Engineer: The binder covers a mostly loop-built surface of a bacterial kinase inhibitor.

The target sequence is MRLISPAFTNNQNLPTEYTYEGLNINPPLIISEVPAGAKSLALIFIDLDALMDIWVHWLLYNINPAITRIEAGSLPEGATPGLNSLGSNVFDGPCPATGVHRYIFKLYALDSRLDLPPGADKEKLEIAMRGHVVEQSQLICLYKRK

The starting 64-residue minibinder is QLSEEEIEKLLLKLLKAVEELYKEEGIDDKSDIIEVYDFYEKNKNKKGGARKTMKYMVKKVGVH

How do they meet?

Analyst: The binder's first helix lies against target Leu51, Met52, Trp55 and Thr98, and its third against target Tyr20, Leu86 and Cys95. All structures and outcomes here are a model's predictions, plausible but untested by measurement.

Engineer: What happens with binder substitutions Gln1 to Met, Leu2 to Tyr and His64 to Asn?

Analyst: Predicted binding is greatly improved, making this the working design. At one end, Met1 gains target Ser88 and the larger Tyr2 reaches Leu83. At the other, Asn64 trades hydrogen bonds to target Asp92 and Gly93 for ones to Leu51 and His57. This mutant alone cannot apportion credit.

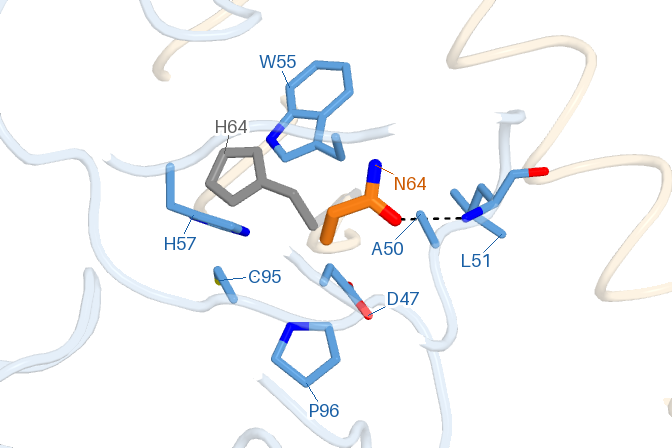
His64 to Asn near target Leu51, Trp55 and His57, with the old side chain gray, the new orange and target residues blue. Dashes in these pictures mark polar contacts in a single prediction; a bond that most other predictions lack is treated as absent in the text.

Engineer: And Val58 to Ile, in the third helix?

Analyst: It is predicted to weaken binding. Isoleucine keeps target Tyr20 and Cys95 and adds Leu86, but the binder's tail shifts, with Val63 leaving target Trp55. The extra bulk may unsettle it.

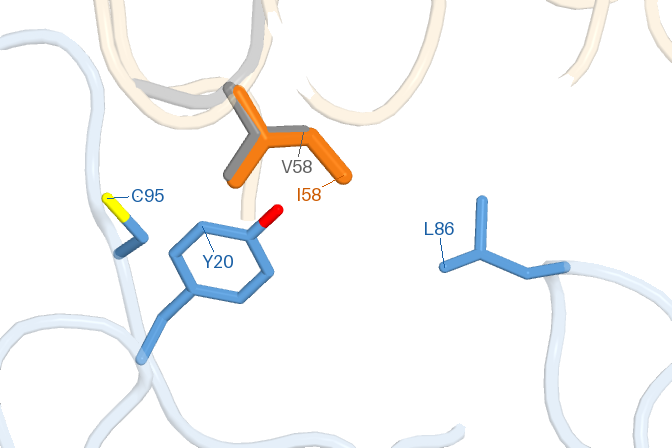
Val58 to Ile beside target Tyr20, Leu86 and Cys95.

Engineer: What about Tyr22 to Trp, Gly62 to Gln and Val63 to Gly?

Analyst: Predicted affinity is far lower, with no reliable placement. Tyr22 and Gly62 only grazed the target, whereas Val63 rested on target Trp55 and made backbone hydrogen bonds to Cys95 and Ala97. Losing that hydrophobic side chain could contribute.

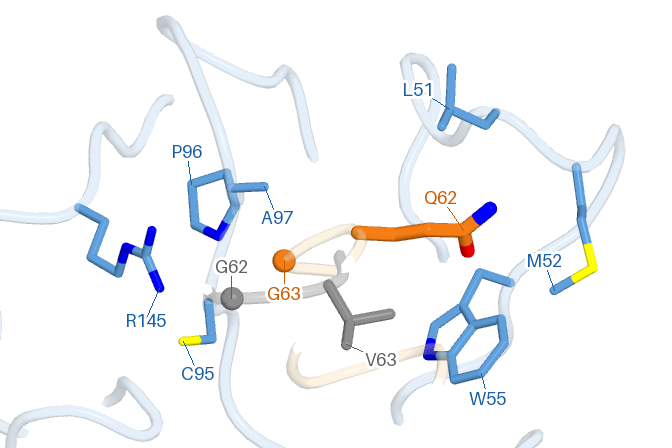
Val63 to Gly and Gly62 to Gln near target Trp55, Cys95 and Ala97.

Engineer: Lys55 to His, Gly62 to Arg and Val63 to Ala?

Analyst: These are predicted to destabilize the complex severely, leaving its arrangement uncertain. Binder Lys55 only brushed target Tyr20. Again the tail loses both a flexible glycine and valine's bulk, and either might matter.

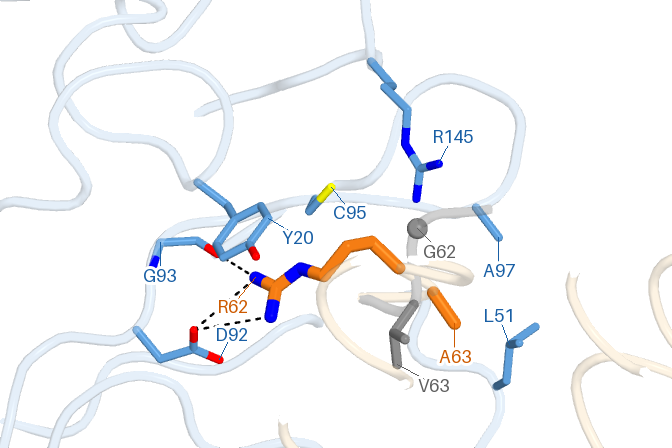
Gly62 to Arg and Val63 to Ala near target Cys95, Ala97 and Arg145.

Engineer: How do Ala17 to Val, Glu25 to Asp and Val61 to Ile fare?

Analyst: Predicted binding is sharply reduced, and no dependable structure emerges. In the first helix, Ala17 skimmed target Leu51 and Met52, while Glu25 hydrogen-bonded to Thr98, which a shorter aspartate might miss. Val61's backbone bonded to target Arg145. The cause is unresolved.

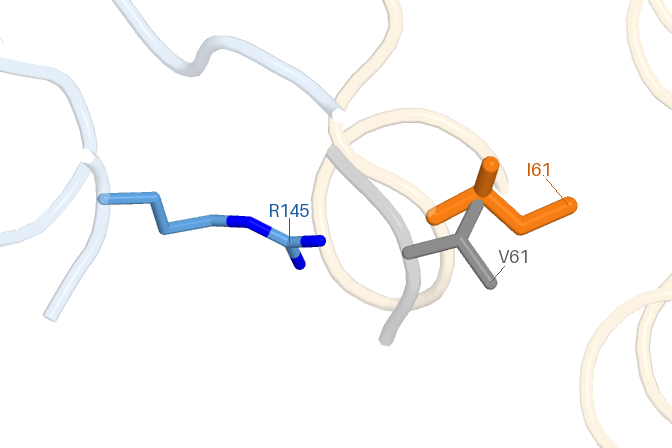
Val61 to Ile beside target Arg145.

Engineer: Take Tyr2 to Phe, Lys55 to Asp and Asn64 to His.

Analyst: They are predicted to diminish binding greatly. Phe2, lacking the hydroxyl, loses target Leu83, and His64 resumes its starting contacts as Val63 leaves target Trp55. Asp55 still just grazes target Tyr20, so the ends seem likelier causes.

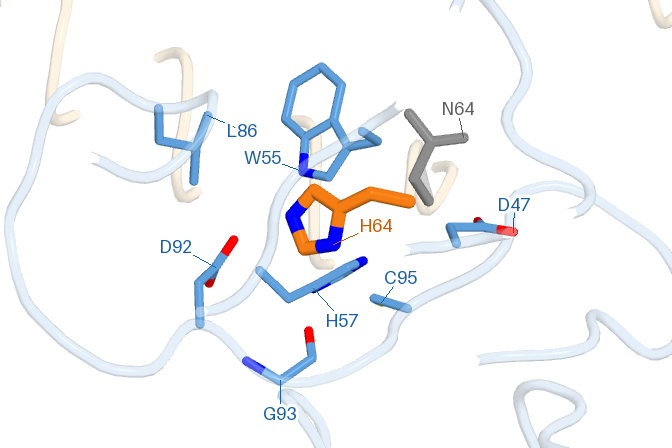
Asn64 to His near target Trp55, His57 and Asp92.

Engineer: Lys13 to Thr, Ile27 to Val and Val61 to Ile?

Analyst: Predicted affinity is much lower, without a trustworthy pose. Lys13, in the first helix, lay against target Met52, perhaps beyond threonine's reach; loop residue Ile27 hardly met target Thr98. Ile61 recurs, but is not isolated.

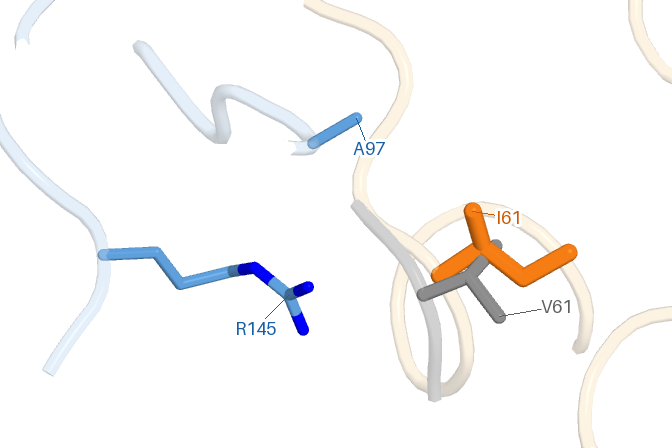
Val61 to Ile near target Ala97 and Arg145.

Engineer: What does Val61 to Ala do alone?

Analyst: It is predicted to weaken binding drastically, and the placement becomes uncertain. Alanine could still make the backbone bond to target Arg145, so contacts don't explain this. Valine may brace the third helix's end.

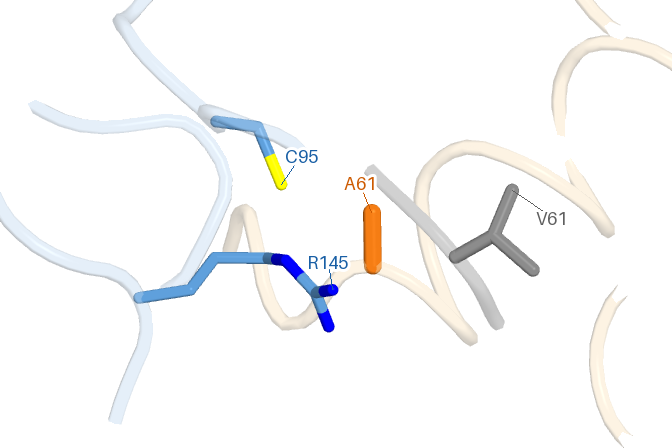
Val61 to Ala, laid onto the earlier pose, near target Cys95 and Arg145.

Engineer: Consider Ile7 to His, Lys55 to Phe and Val63 to Ile.

Analyst: Predicted binding is reduced. His7, in the first helix, gains a hydrogen bond to target Leu86's backbone, and Phe55 engages Tyr20 and Leu86. However, Ile63 loses the backbone bond to target Ala97, possibly outweighing those gains.

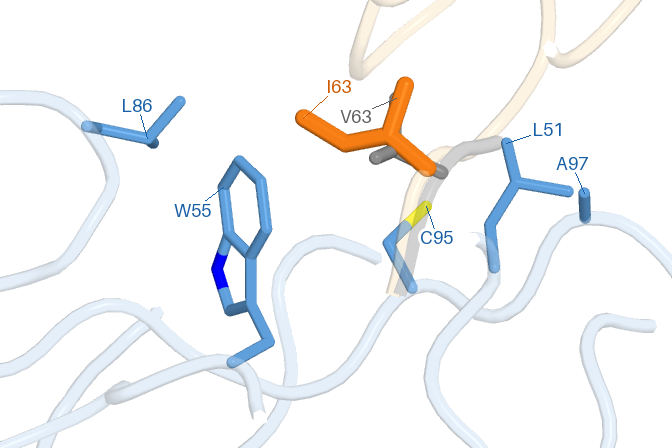
Val63 to Ile near target Trp55, Cys95 and Ala97.

Engineer: And Ala17 to Met, Leu21 to Tyr and Lys60 to Gln?

Analyst: The trio is predicted to destabilize the complex markedly. Met17 gains packing on target Met52, but Tyr21 keeps only Leu51, and Glu25 also loses Thr98. Bulkier side chains may displace the first helix. Position 60 stays marginal beside target Arg145.

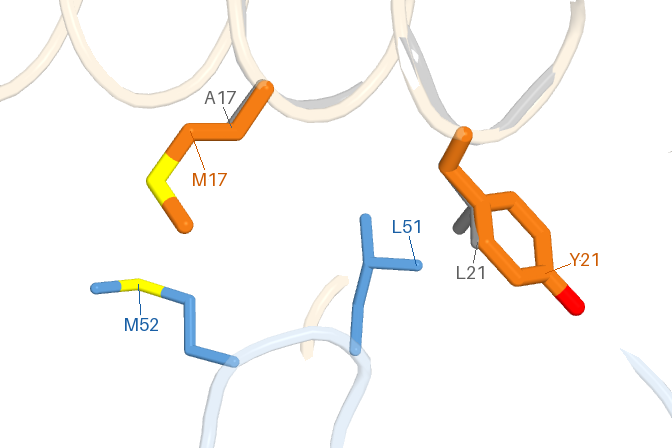
Leu21 to Tyr and Ala17 to Met near target Leu51 and Met52, with the old binder laid onto the new pose.

Engineer: Leu10 to Phe, Ala17 to Met and Asn64 to Tyr?

Analyst: Predicted affinity is far lower, with no convincing arrangement. Leu10, in the first helix, bridged target Trp55 and Leu86, and Asn64 also met Trp55. All three side chains grow, so crowding is plausible.

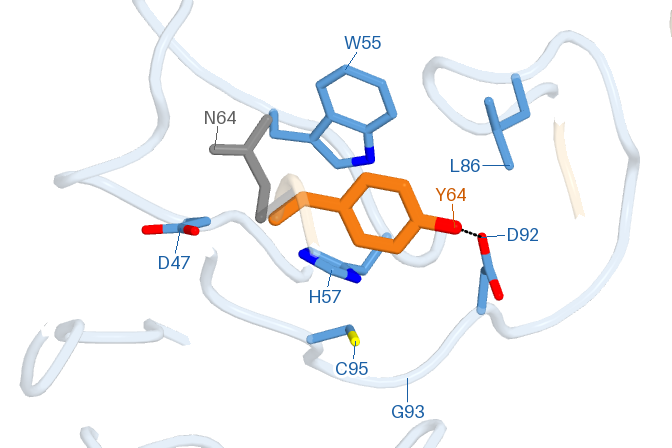
Asn64 to Tyr near target Asp47, Trp55 and His57.

Engineer: What about Ile7 to Met?

Analyst: Predicted binding is essentially unchanged, so the working design stands. Both hydrophobic side chains only skim target Leu86, suggesting a peripheral position.

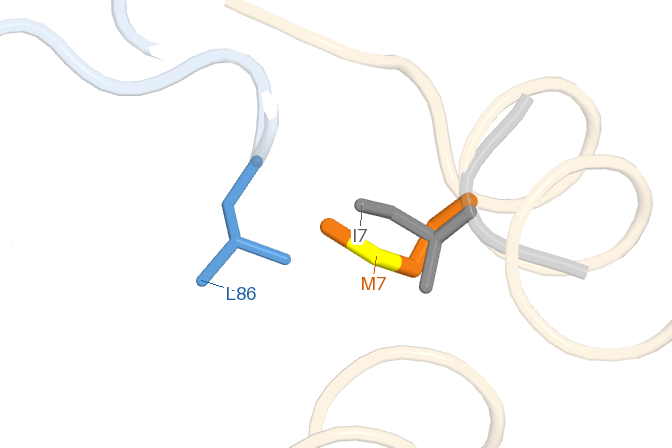
Ile7 to Met beside target Leu86.

Engineer: Leu10 to Val?

Analyst: That is predicted to diminish binding. Valine keeps target Trp55 but loses Leu86, apparently being too short to span both.

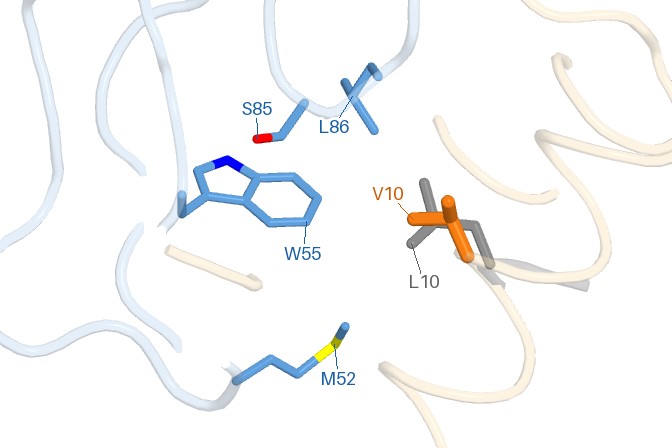
Leu10 to Val near target Trp55 and Leu86.

Engineer: How does Tyr2 to Leu fare?

Analyst: Predicted binding is greatly reduced. Leucine retains the backbone bond to target Gly87 but loses Leu83 and Leu86, while binder Leu10 and Val63 leave target Trp55. Tyrosine's broad ring probably anchors this end.

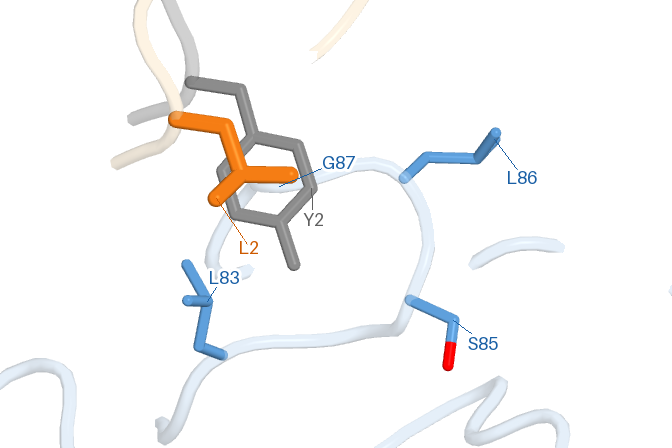
Tyr2 to Leu near target Leu83, Leu86 and Gly87.

Engineer: And Tyr2 to Leu with Glu25 to Gln and Asn64 to His?

Analyst: Predicted affinity is again much lower. Leu2 holds only target Leu86, Gln25 keeps the Thr98 hydrogen bond without the packing, and His64 returns to Asp92 and Gly93. Losing tyrosine could suffice to explain it.

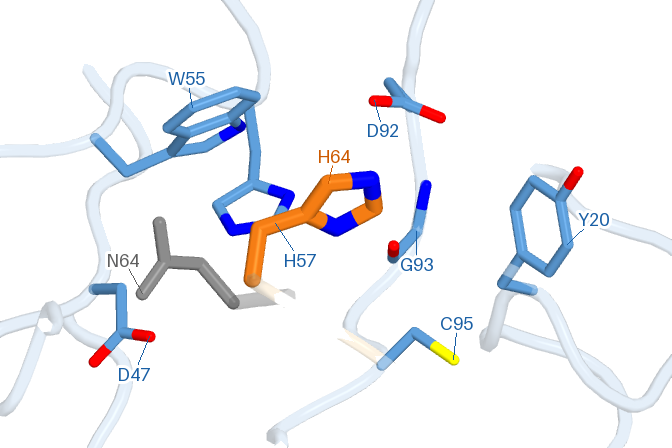
Asn64 to His near target Trp55, Asp92 and Gly93.

Engineer: Leu14 to Val, in the first helix?

Analyst: It is predicted to destabilize the complex. Both residues touch target Met52 and Trp55, so the contacts leave this unexplained. Valine may fill the space less fully or suit the helix less.

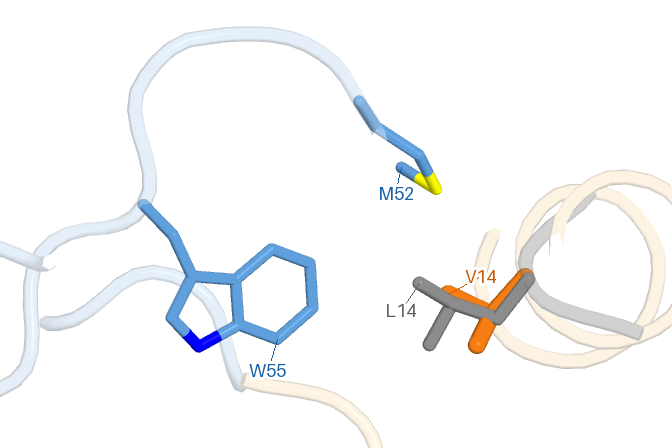
Leu14 to Val beside target Met52 and Trp55.

Engineer: What about Asn64 to His by itself?

Analyst: Predicted binding is reduced. Histidine bonds to target Asp92 and Gly93 but gives up Asp47, Ala50 and Leu51, and Val63 leaves target Trp55. The smaller asparagine seems to seat the tail better.

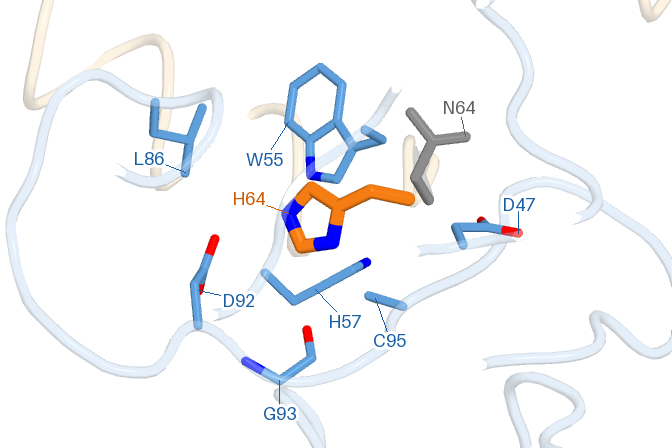
Asn64 to His near target Asp47, Trp55 and Asp92.

Engineer: And Asn64 to Pro?

Analyst: This is predicted to strengthen binding greatly, and becomes the working design. Proline replaces asparagine's network with a backbone hydrogen bond to target Leu51. In the third helix, binder Arg51 gains hydrogen bonds to target Gly87 and Ser88, and Val58 reaches Leu86, though Met1 leaves Ser88. A compact, rigid end may let the whole binder settle better.

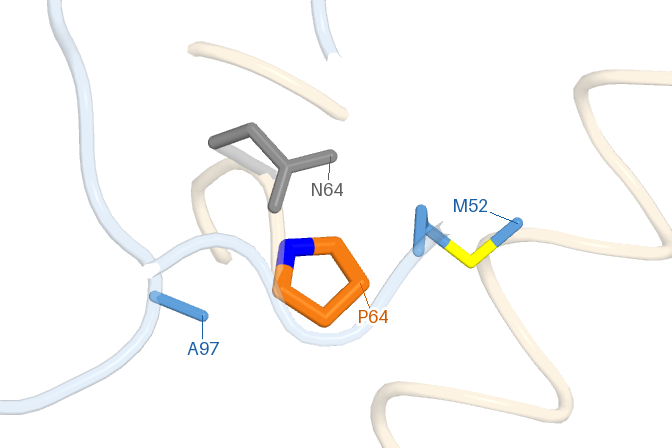
Asn64 to Pro near target Met52 and Ala97, with the old binder laid onto the new pose.

Engineer: Which design is best overall?

Analyst: That mutant, carrying Met1, Tyr2 and Pro64. Its predicted affinity is far higher than the start's, and its interface is confidently modelled.

Its sequence is MYSEEEIEKLLLKLLKAVEELYKEEGIDDKSDIIEVYDFYEKNKNKKGGARKTMKYMVKKVGVP

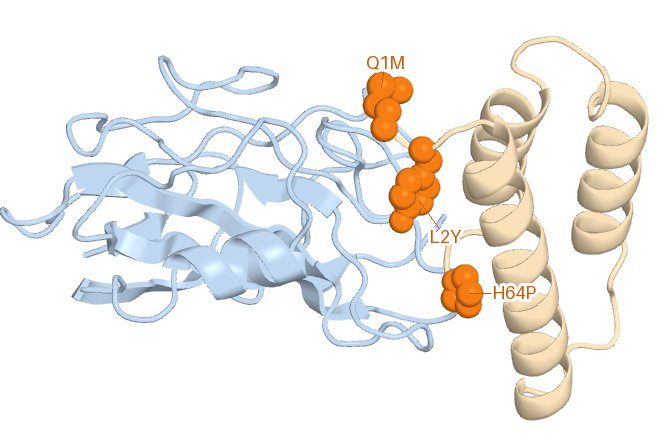
The final complex, target pale blue and binder pale orange, with side chains differing from the start as orange spheres.

Engineer: What does this target want from a binder?

Analyst: The predictions favor tyrosine at binder position 2, covering target Leu83, Leu86 and Gly87, and a compact residue, preferably proline, at 64. They favor leucine at 10 and 14 against target Trp55, and valine at 58 and 61. Shortening Leu10, Leu14 or Val61, enlarging Val58, and placing leucine at 2 or histidine at 64 are all disfavored, while position 7 tolerates methionine.

Evidence from combined substitutions is less certain, but favors keeping Lys13 on target Met52, Leu21 and Glu25 on target Thr98, a small residue at 17, and Gly62 and Val63, with the tail's backbone bonded to target Cys95 and Ala97.